# Nanobody variants against an HTH gntR-type domain-containing protein

The target is an HTH gntR-type domain-containing protein.

Target sequence: MKDDGRPLFLRIAEQVENSIVDGTLATEAQVPSTNELAAFHRINPATAAKGVNQLVTDGILYKKRGIGMFVAEGARERLLERRRESFARQYLAPLMAEADKLGLAADELKKMIDGWGDRT

Starting nanobody, numbered sequentially along its chain, as is the target: QLQLVESGGGLVQAGGSLRLSCTASGFDYSYGWFRQGPGKEREFVASIVLIFSGTYYADSVKGRFTISRDNAKNTLYLQMNSLKSEDTAVYYCAASEDWTARSIRYYDYWGKGTRVTVSS

The predicted pose of the binder on its target:
Amino acid sequence: MKDDGRPLFLRIAEQVENSIVDGTLATEAQVPSTNELAAFHRINPATAAKGVNQLVTDGILYKKRGIGMFVAEGARERLLERRRESFARQYLAPLMAEADKLGLAADELKKMIDGWGDRT
Amino acid sequence: QLQLVESGGGLVQAGGSLRLSCTASGFDYSYGWFRQGPGKEREFVASIVLIFSGTYYADSVKGRFTISRDNAKNTLYLQMNSLKSEDTAVYYCAASEDWTARSIRYYDYWGKGTRVTVSS
């Protein structure tokens, strides 16, 4: 797991999400316990718990009391939709705002996108 | 520093068996086998994701191939049984810093490969 400067609990949450998105963790699969995650990464169990509890709050995981945490039904689809929404907000909106400043019409932007692979 | 060295490739008749070995170190990684047949893209064969204690297989090899790891020897194995001519390829050992099993784009470390040829 790469150290990218983000808090460790966010990096743990992202690894669980990526495993759901790529199909490694299927619907209803049991996620490793916070103690197992903490032991594997040699971290404080509270940090591991913070990472996975965010996913429970977001409806990506659910808890079975006394048993553990599991991938919620529809979690992959919700993750993909959330990532598409974040992509538009984080990347497309600033691009469109700058295009407006430069007077670039949508057709000009489409042409630039279509030709992007040829510039390398 | 992670180093991956494959061995065990060779020529075998259809219906035969081979066992590939890969020396690999590190316990925070996912490990896998990929293959590239003549004129084809490199494709997923099998993986172990250590944090999940899970093994994963491409549909084309399920029931015939078995991935395993000897942690004491830092060695990854691929037991290939009931070999078919379609299994002819260069087989690569790979490692990832991510918990994903199947996404070739997340495998950052690669061996040089070992050739397997299955004759009819």

All structures here are modelled, and all effects on binding are predicted from them rather than measured.

1. Trp99Leu and Thr100Asn alter neighbouring binder residues. Trp99 lies against target Gln15, Val16, Leu37 and His41, with a backbone hydrogen bond to Gln15, while Thr100 meets target Asn18 and Asp22. Binding drops, per the model, and the starting design remains the incumbent. The variant has no reliable pose. Leucine may be too small to fill the tryptophan's place, though either replacement could be responsible.

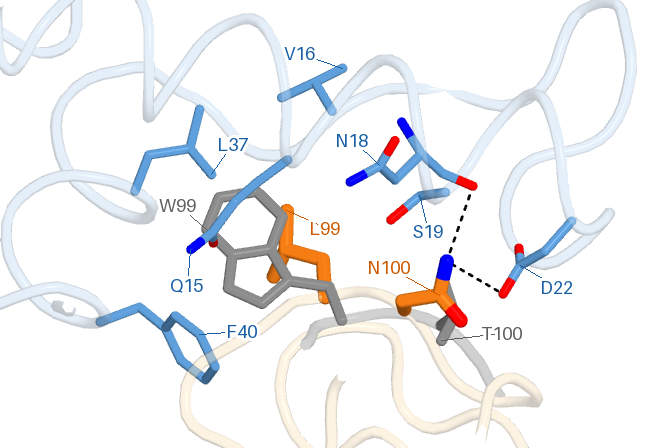
Trp99Leu and Thr100Asn, with old side chains gray, new ones orange and target residues blue, including Gln15, Val16, Asn18 and Asp22. Throughout, dashed lines are the polar contacts of just the one model drawn; only those that persist from model to model count as bonds in the text.

2. Asp98His replaces a hydrogen-bond partner of target Gln15, and Arg102Thr a residue that grazes target Asp22. The change is predicted to be about neutral for binding and is not kept. His98 and Thr102 make only faint contact. Binder Glu97 loses its backbone bond to target Met1, but new backbone bonds to target Gln15 and Ser19 may compensate.

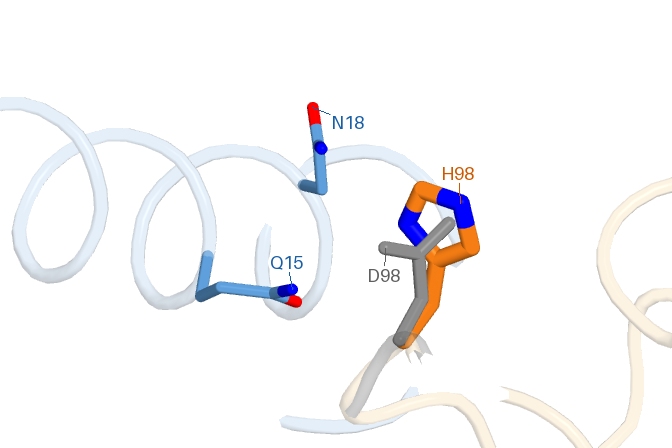
Asp98His beside target Gln15 and Asn18.

3. Phe52Tyr adds a hydroxyl to a ring seated among target Ser19, Thr24, Leu25 and Pro32. In this variant, predicted recognition of the target is better, and it becomes the incumbent. Tyr52 keeps the packing and hydrogen-bonds to Ser19, which also gains a backbone bond with binder Trp99. The likely benefit is a polar partner for the serine at no cost to the ring's fit.

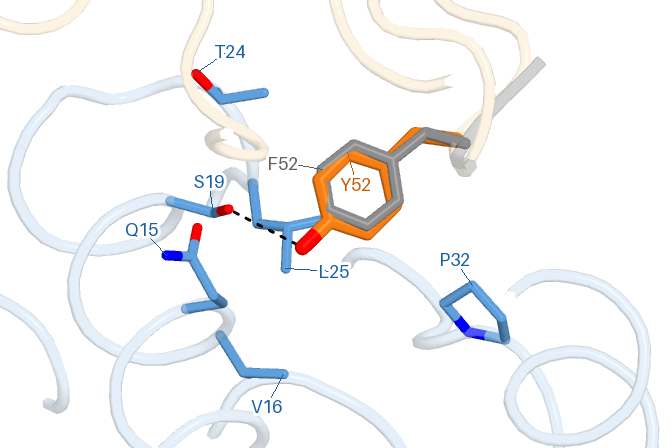
Phe52Tyr among target Ser19, Thr24, Leu25 and Pro32.

4. Tyr106Thr shortens a side chain that only brushes target Asn18. As I read the prediction, this is a non-event for binding, and the incumbent stands. Thr106 has no lasting contact, while binder Ser103 gains a hydrogen bond to target Asp22. The tyrosine probably contributes little.

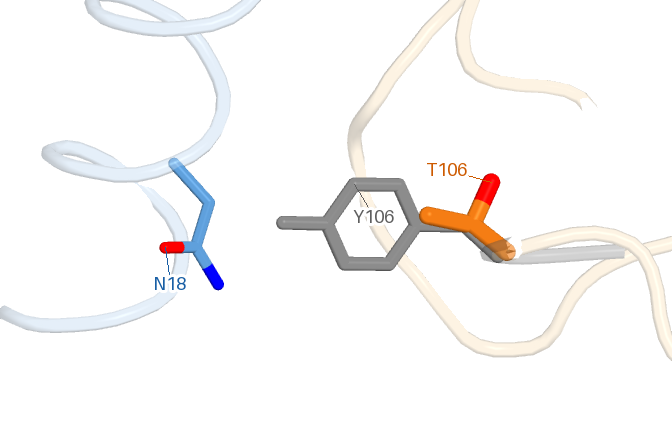
Tyr106Thr near target Asn18.

5. Arg102Glu reverses the charge of a residue in marginal contact with target Asp22. Binding holds steady, per the model, and Arg102 stays. Glu102 makes a backbone hydrogen bond to Asp22. Charge here seems to matter little, despite the acidic neighbour.

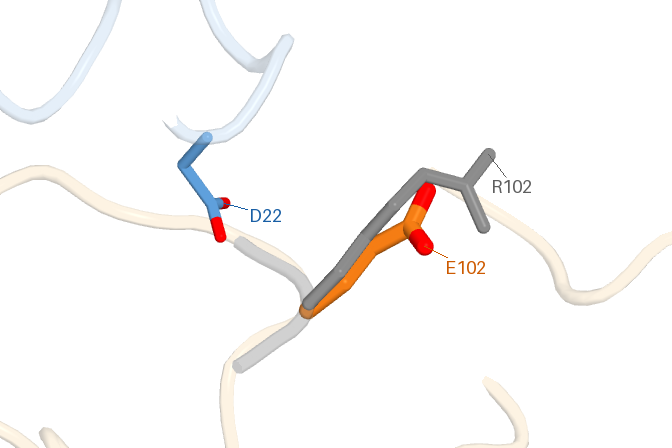
Arg102Glu beside target Asp22.

6. Thr100Gln lengthens a polar residue resting on target Asn18 and Asp22. The change is predicted to help binding and joins Tyr52 in the incumbent. Gln100 retains that packing and hydrogen-bonds to target Ser19 and to the backbone and side chain of target Gln15. Its amide probably reaches partners that threonine cannot, outweighing a lost backbone bond between binder Ala101 and target Asp22.

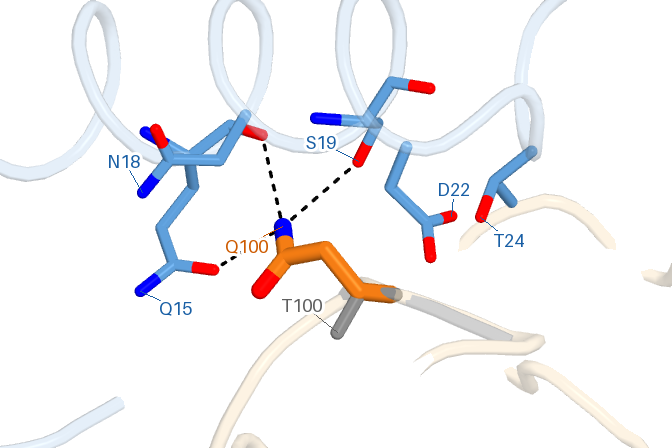
Thr100Gln with target Gln15, Asn18, Ser19 and Asp22.

7. Tyr52Arg replaces the ring set against target Ser19, Thr24, Leu25 and Pro32, while Gln100Thr removes the amide bonded to target Gln15 and Ser19. In this variant, predicted recognition is far poorer, and neither replacement is kept. Arg52 instead bonds to the backbone of target Gln30 and Val31 and forms a salt bridge with target Glu36. Thr100 only rests against target Asn18 and Ser19. The new bonds apparently cannot repay the combined loss of ring packing and hydrogen bonds around Ser19.

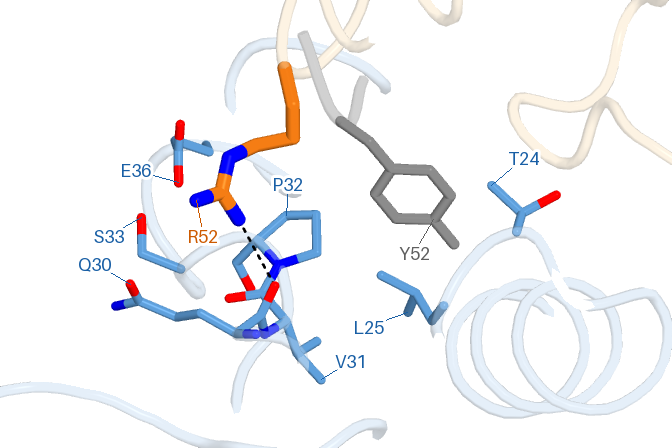
Tyr52Arg with target Thr24, Leu25, Gln30, Val31, Pro32 and Glu36.

8. Tyr52Ala is paired with Gln100Thr, again changing these hydrogen-bond partners of target Ser19. I read the prediction as a large loss for binding, so the incumbent stands. The model cannot place the variant with confidence. Threonine undoes an earlier gain, and alanine probably adds to the cost by leaving the ring's seat empty.

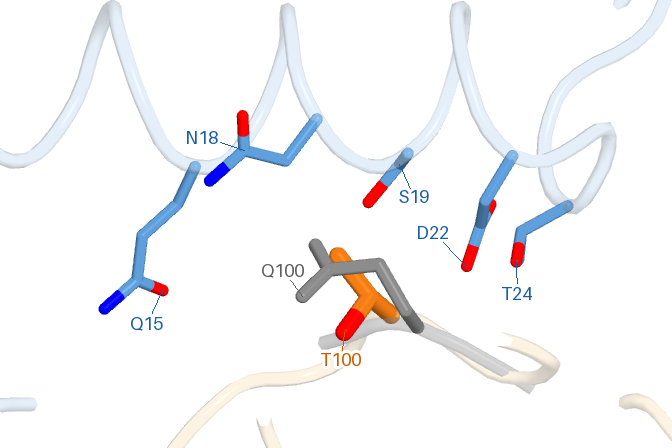
Gln100Thr with target Gln15, Asn18, Ser19 and Asp22.

9. Arg102Tyr and Tyr106Phe alter residues that skim target Asp22, the former also near target Thr24 and the latter near target Asn18. Binding rises, per the model, and both enter the incumbent. Tyr102 lies along target Asp22, Gly23 and Thr24, and Phe106 settles against Asn18 and Asp22. Binder Tyr102 and Ala101 also make backbone bonds to Asp22. Firmer packing where the target helix runs into a loop is the likely benefit, although this variant cannot divide the credit.

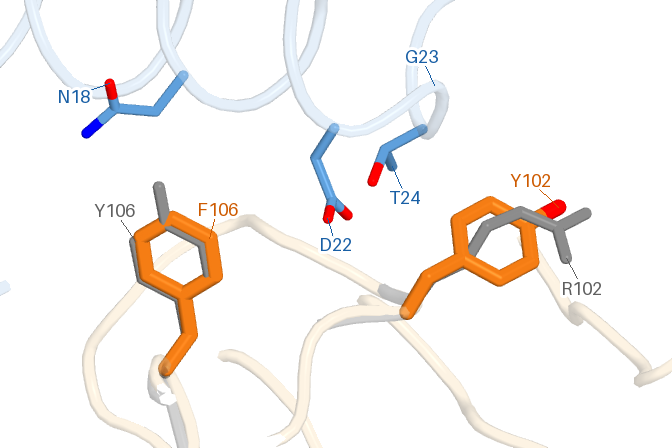
Arg102Tyr and Tyr106Phe with target Asn18, Asp22, Gly23 and Thr24.

10. Tyr102Ser puts a small polar residue in place of the ring covering target Asp22, Gly23 and Thr24. The change is predicted to hurt binding, so Tyr102 stays. Ser102 scarcely reaches Asp22, and binder Ala101 and Ser103 lose their hydrogen bonds to it. This suggests that the ring both supplies packing and steadies the surrounding binder loop.

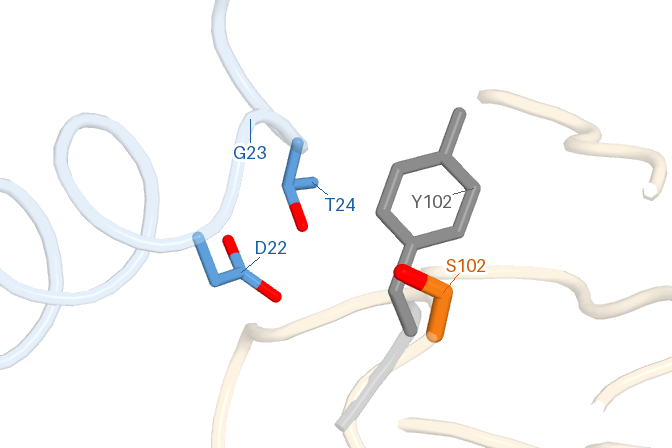
Tyr102Ser beside target Asp22, Gly23 and Thr24.

11. Leu50Trp enlarges a side chain leaning on target Phe40. In this variant, predicted recognition is about unchanged, and Leu50 stays. Trp50 still meets only Phe40, while binder Tyr29 loses its packing on target Met1 and Phe40 and its hydrogen bond to target His41. Any benefit from the larger ring may be cancelled by those losses.

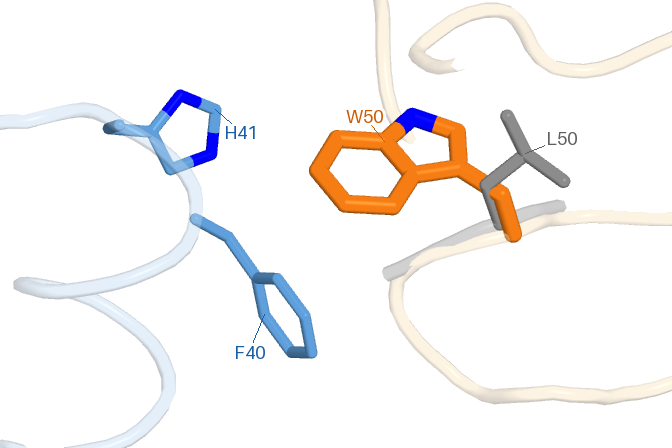
Leu50Trp near target Phe40 and His41.

12. Tyr29Glu and Ile51Glu introduce acidic side chains. Tyr29 contacts target Met1, Phe40 and His41, and Ile51 sits against target Leu37 and Phe40. To my eye, the prediction is a large loss for binding, and the pair is dropped. No dependable pose emerges. Burying charges against this hydrophobic helix face is probably costly, though the share of each replacement is unknown.

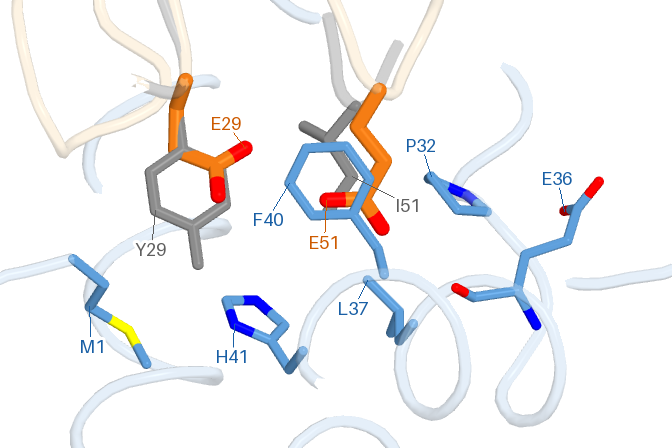
Tyr29Glu and Ile51Glu laid onto the incumbent's pose, with target Met1, Leu37, Phe40 and His41.

13. Ile51Tyr enlarges the residue on target Leu37 and Phe40, while Trp99Leu shrinks the one spanning target Gln15, Val16, Leu37 and His41. Binding drops sharply, per the model, and the incumbent stands. Tyr51 meets target Glu36 and Phe40. Leu99 keeps a backbone bond to target Ser19 but packs only against Phe40, and binder Tyr29 loses contacts too. Neither new residue covers Val16 or Leu37, which plausibly explains the loss.

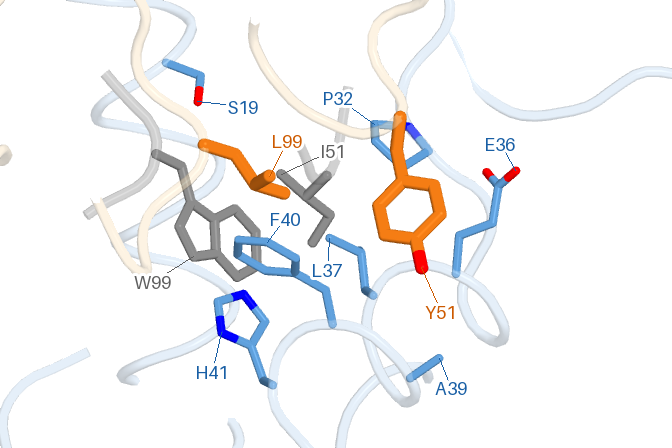
Ile51Tyr and Trp99Leu with target Ser19, Glu36, Leu37, Phe40 and His41.

14. Glu97Gln neutralizes a residue lying against target Met1 and Lys2, and Phe106Arg replaces the ring on target Asn18 and Asp22. The change is predicted to be roughly neutral for binding and is not kept. Gln97 preserves the backbone-to-backbone bond with Met1 but leaves Lys2, and Arg106 just grazes Asn18. Neither original side chain seems essential, which hints that binder Tyr102 matters more than Phe106 in variant 9.

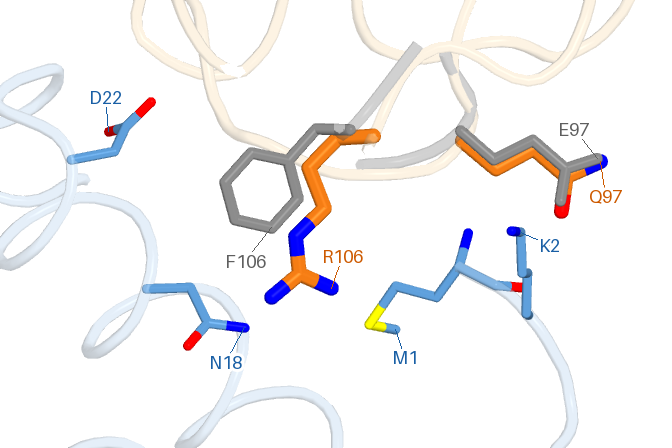
Glu97Gln and Phe106Arg with target Met1, Lys2, Asn18 and Asp22.

15. Tyr56Gln and Trp99Ser exchange aromatic residues for smaller polar ones. Tyr56 touches target Thr24, and Trp99 bridges target Gln15, Val16, Leu37 and His41. In this variant, predicted recognition is far poorer, and the incumbent stands. The pose is too uncertain to assign contacts. Loss of the tryptophan is the likeliest cause, in line with variants 1 and 13, but Tyr56Gln may contribute.

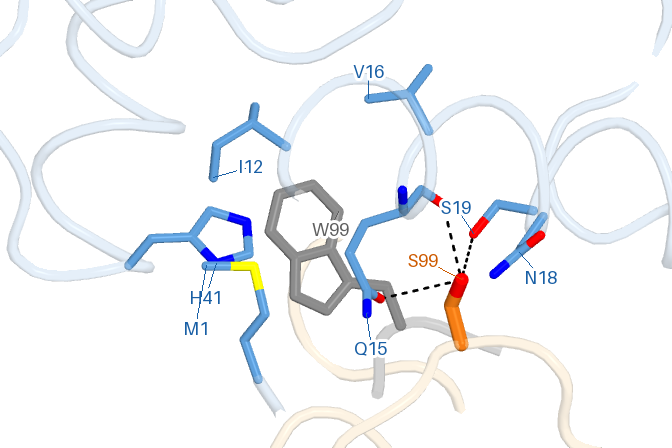
Trp99Ser with target Ile12, Gln15, Val16, Ser19 and His41.

16. Ala101Tyr puts a ring on a residue that touches target Thr24 and makes backbone bonds to it and to target Asp22. The way I see the prediction, this is a large loss for binding, and Ala101 stays. Tyr101 keeps the Thr24 contacts and reaches target Gly23, but the Asp22 bond disappears. Binder Asp98 also loses its packing against target Gln15, and binder Gln100 its hydrogen bonds to that residue. The added bulk probably pushes the loop out of position.

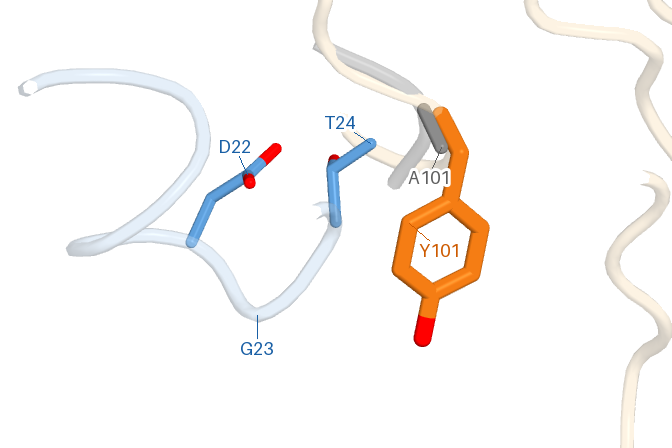
Ala101Tyr beside target Asp22, Gly23 and Thr24.

17. Asp108Glu lengthens the acid that forms a salt bridge with target Lys2. Binding holds steady, per the model, and Asp108 stays. Glu108 keeps the bridge and adds packing against the lysine, so either length seems to serve.

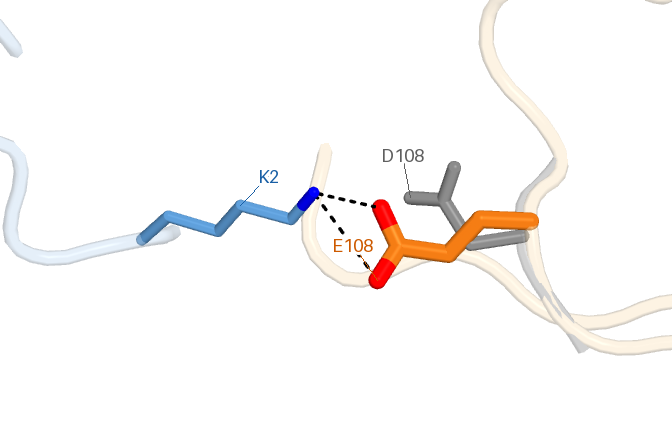
Asp108Glu beside target Lys2.

The best design is variant 9, which carries Phe52Tyr, Thr100Gln, Arg102Tyr and Tyr106Phe. Its interface is modelled with confidence, and its predicted binding is far better than that of the starting nanobody.

Final sequence: QLQLVESGGGLVQAGGSLRLSCTASGFDYSYGWFRQGPGKEREFVASIVLIYSGTYYADSVKGRFTISRDNAKNTLYLQMNSLKSEDTAVYYCAASEDWQAYSIRFYDYWGKGTRVTVSS

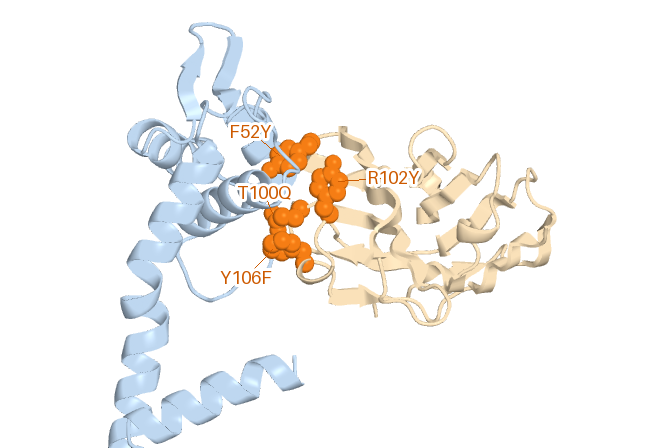
The final complex, with the target pale blue, the binder pale orange and side chains that differ from the start as orange spheres.

The predictions favor a binder that covers the patch formed by target Val16, Leu37, Phe40 and His41 with aromatic and hydrophobic side chains, here Trp99, Ile51, Leu50 and Tyr29. Every variant that shrinks binder position 99 fares worse, as does the one with acids at 29 and 51, although none of those replacements is tested alone.

Around target Gln15 and Ser19, they favor side chains that both pack and hydrogen-bond: tyrosine at binder position 52 and glutamine at 100. Along target Asp22 to Thr24, they favor a small residue at binder position 101 and an aromatic ring at 102, with the hydrogen bonds from this loop to Asp22 preserved.

Binder positions 50, 97, 98, 106 and 108 tolerate the replacements tried. The predictions argue against losing the ring at 52, 99 or 102, adding bulk at 101, or placing acids against the hydrophobic patch. Even a new salt bridge appears to be a poor trade for the packing and hydrogen bonds around target Gln15 and Ser19.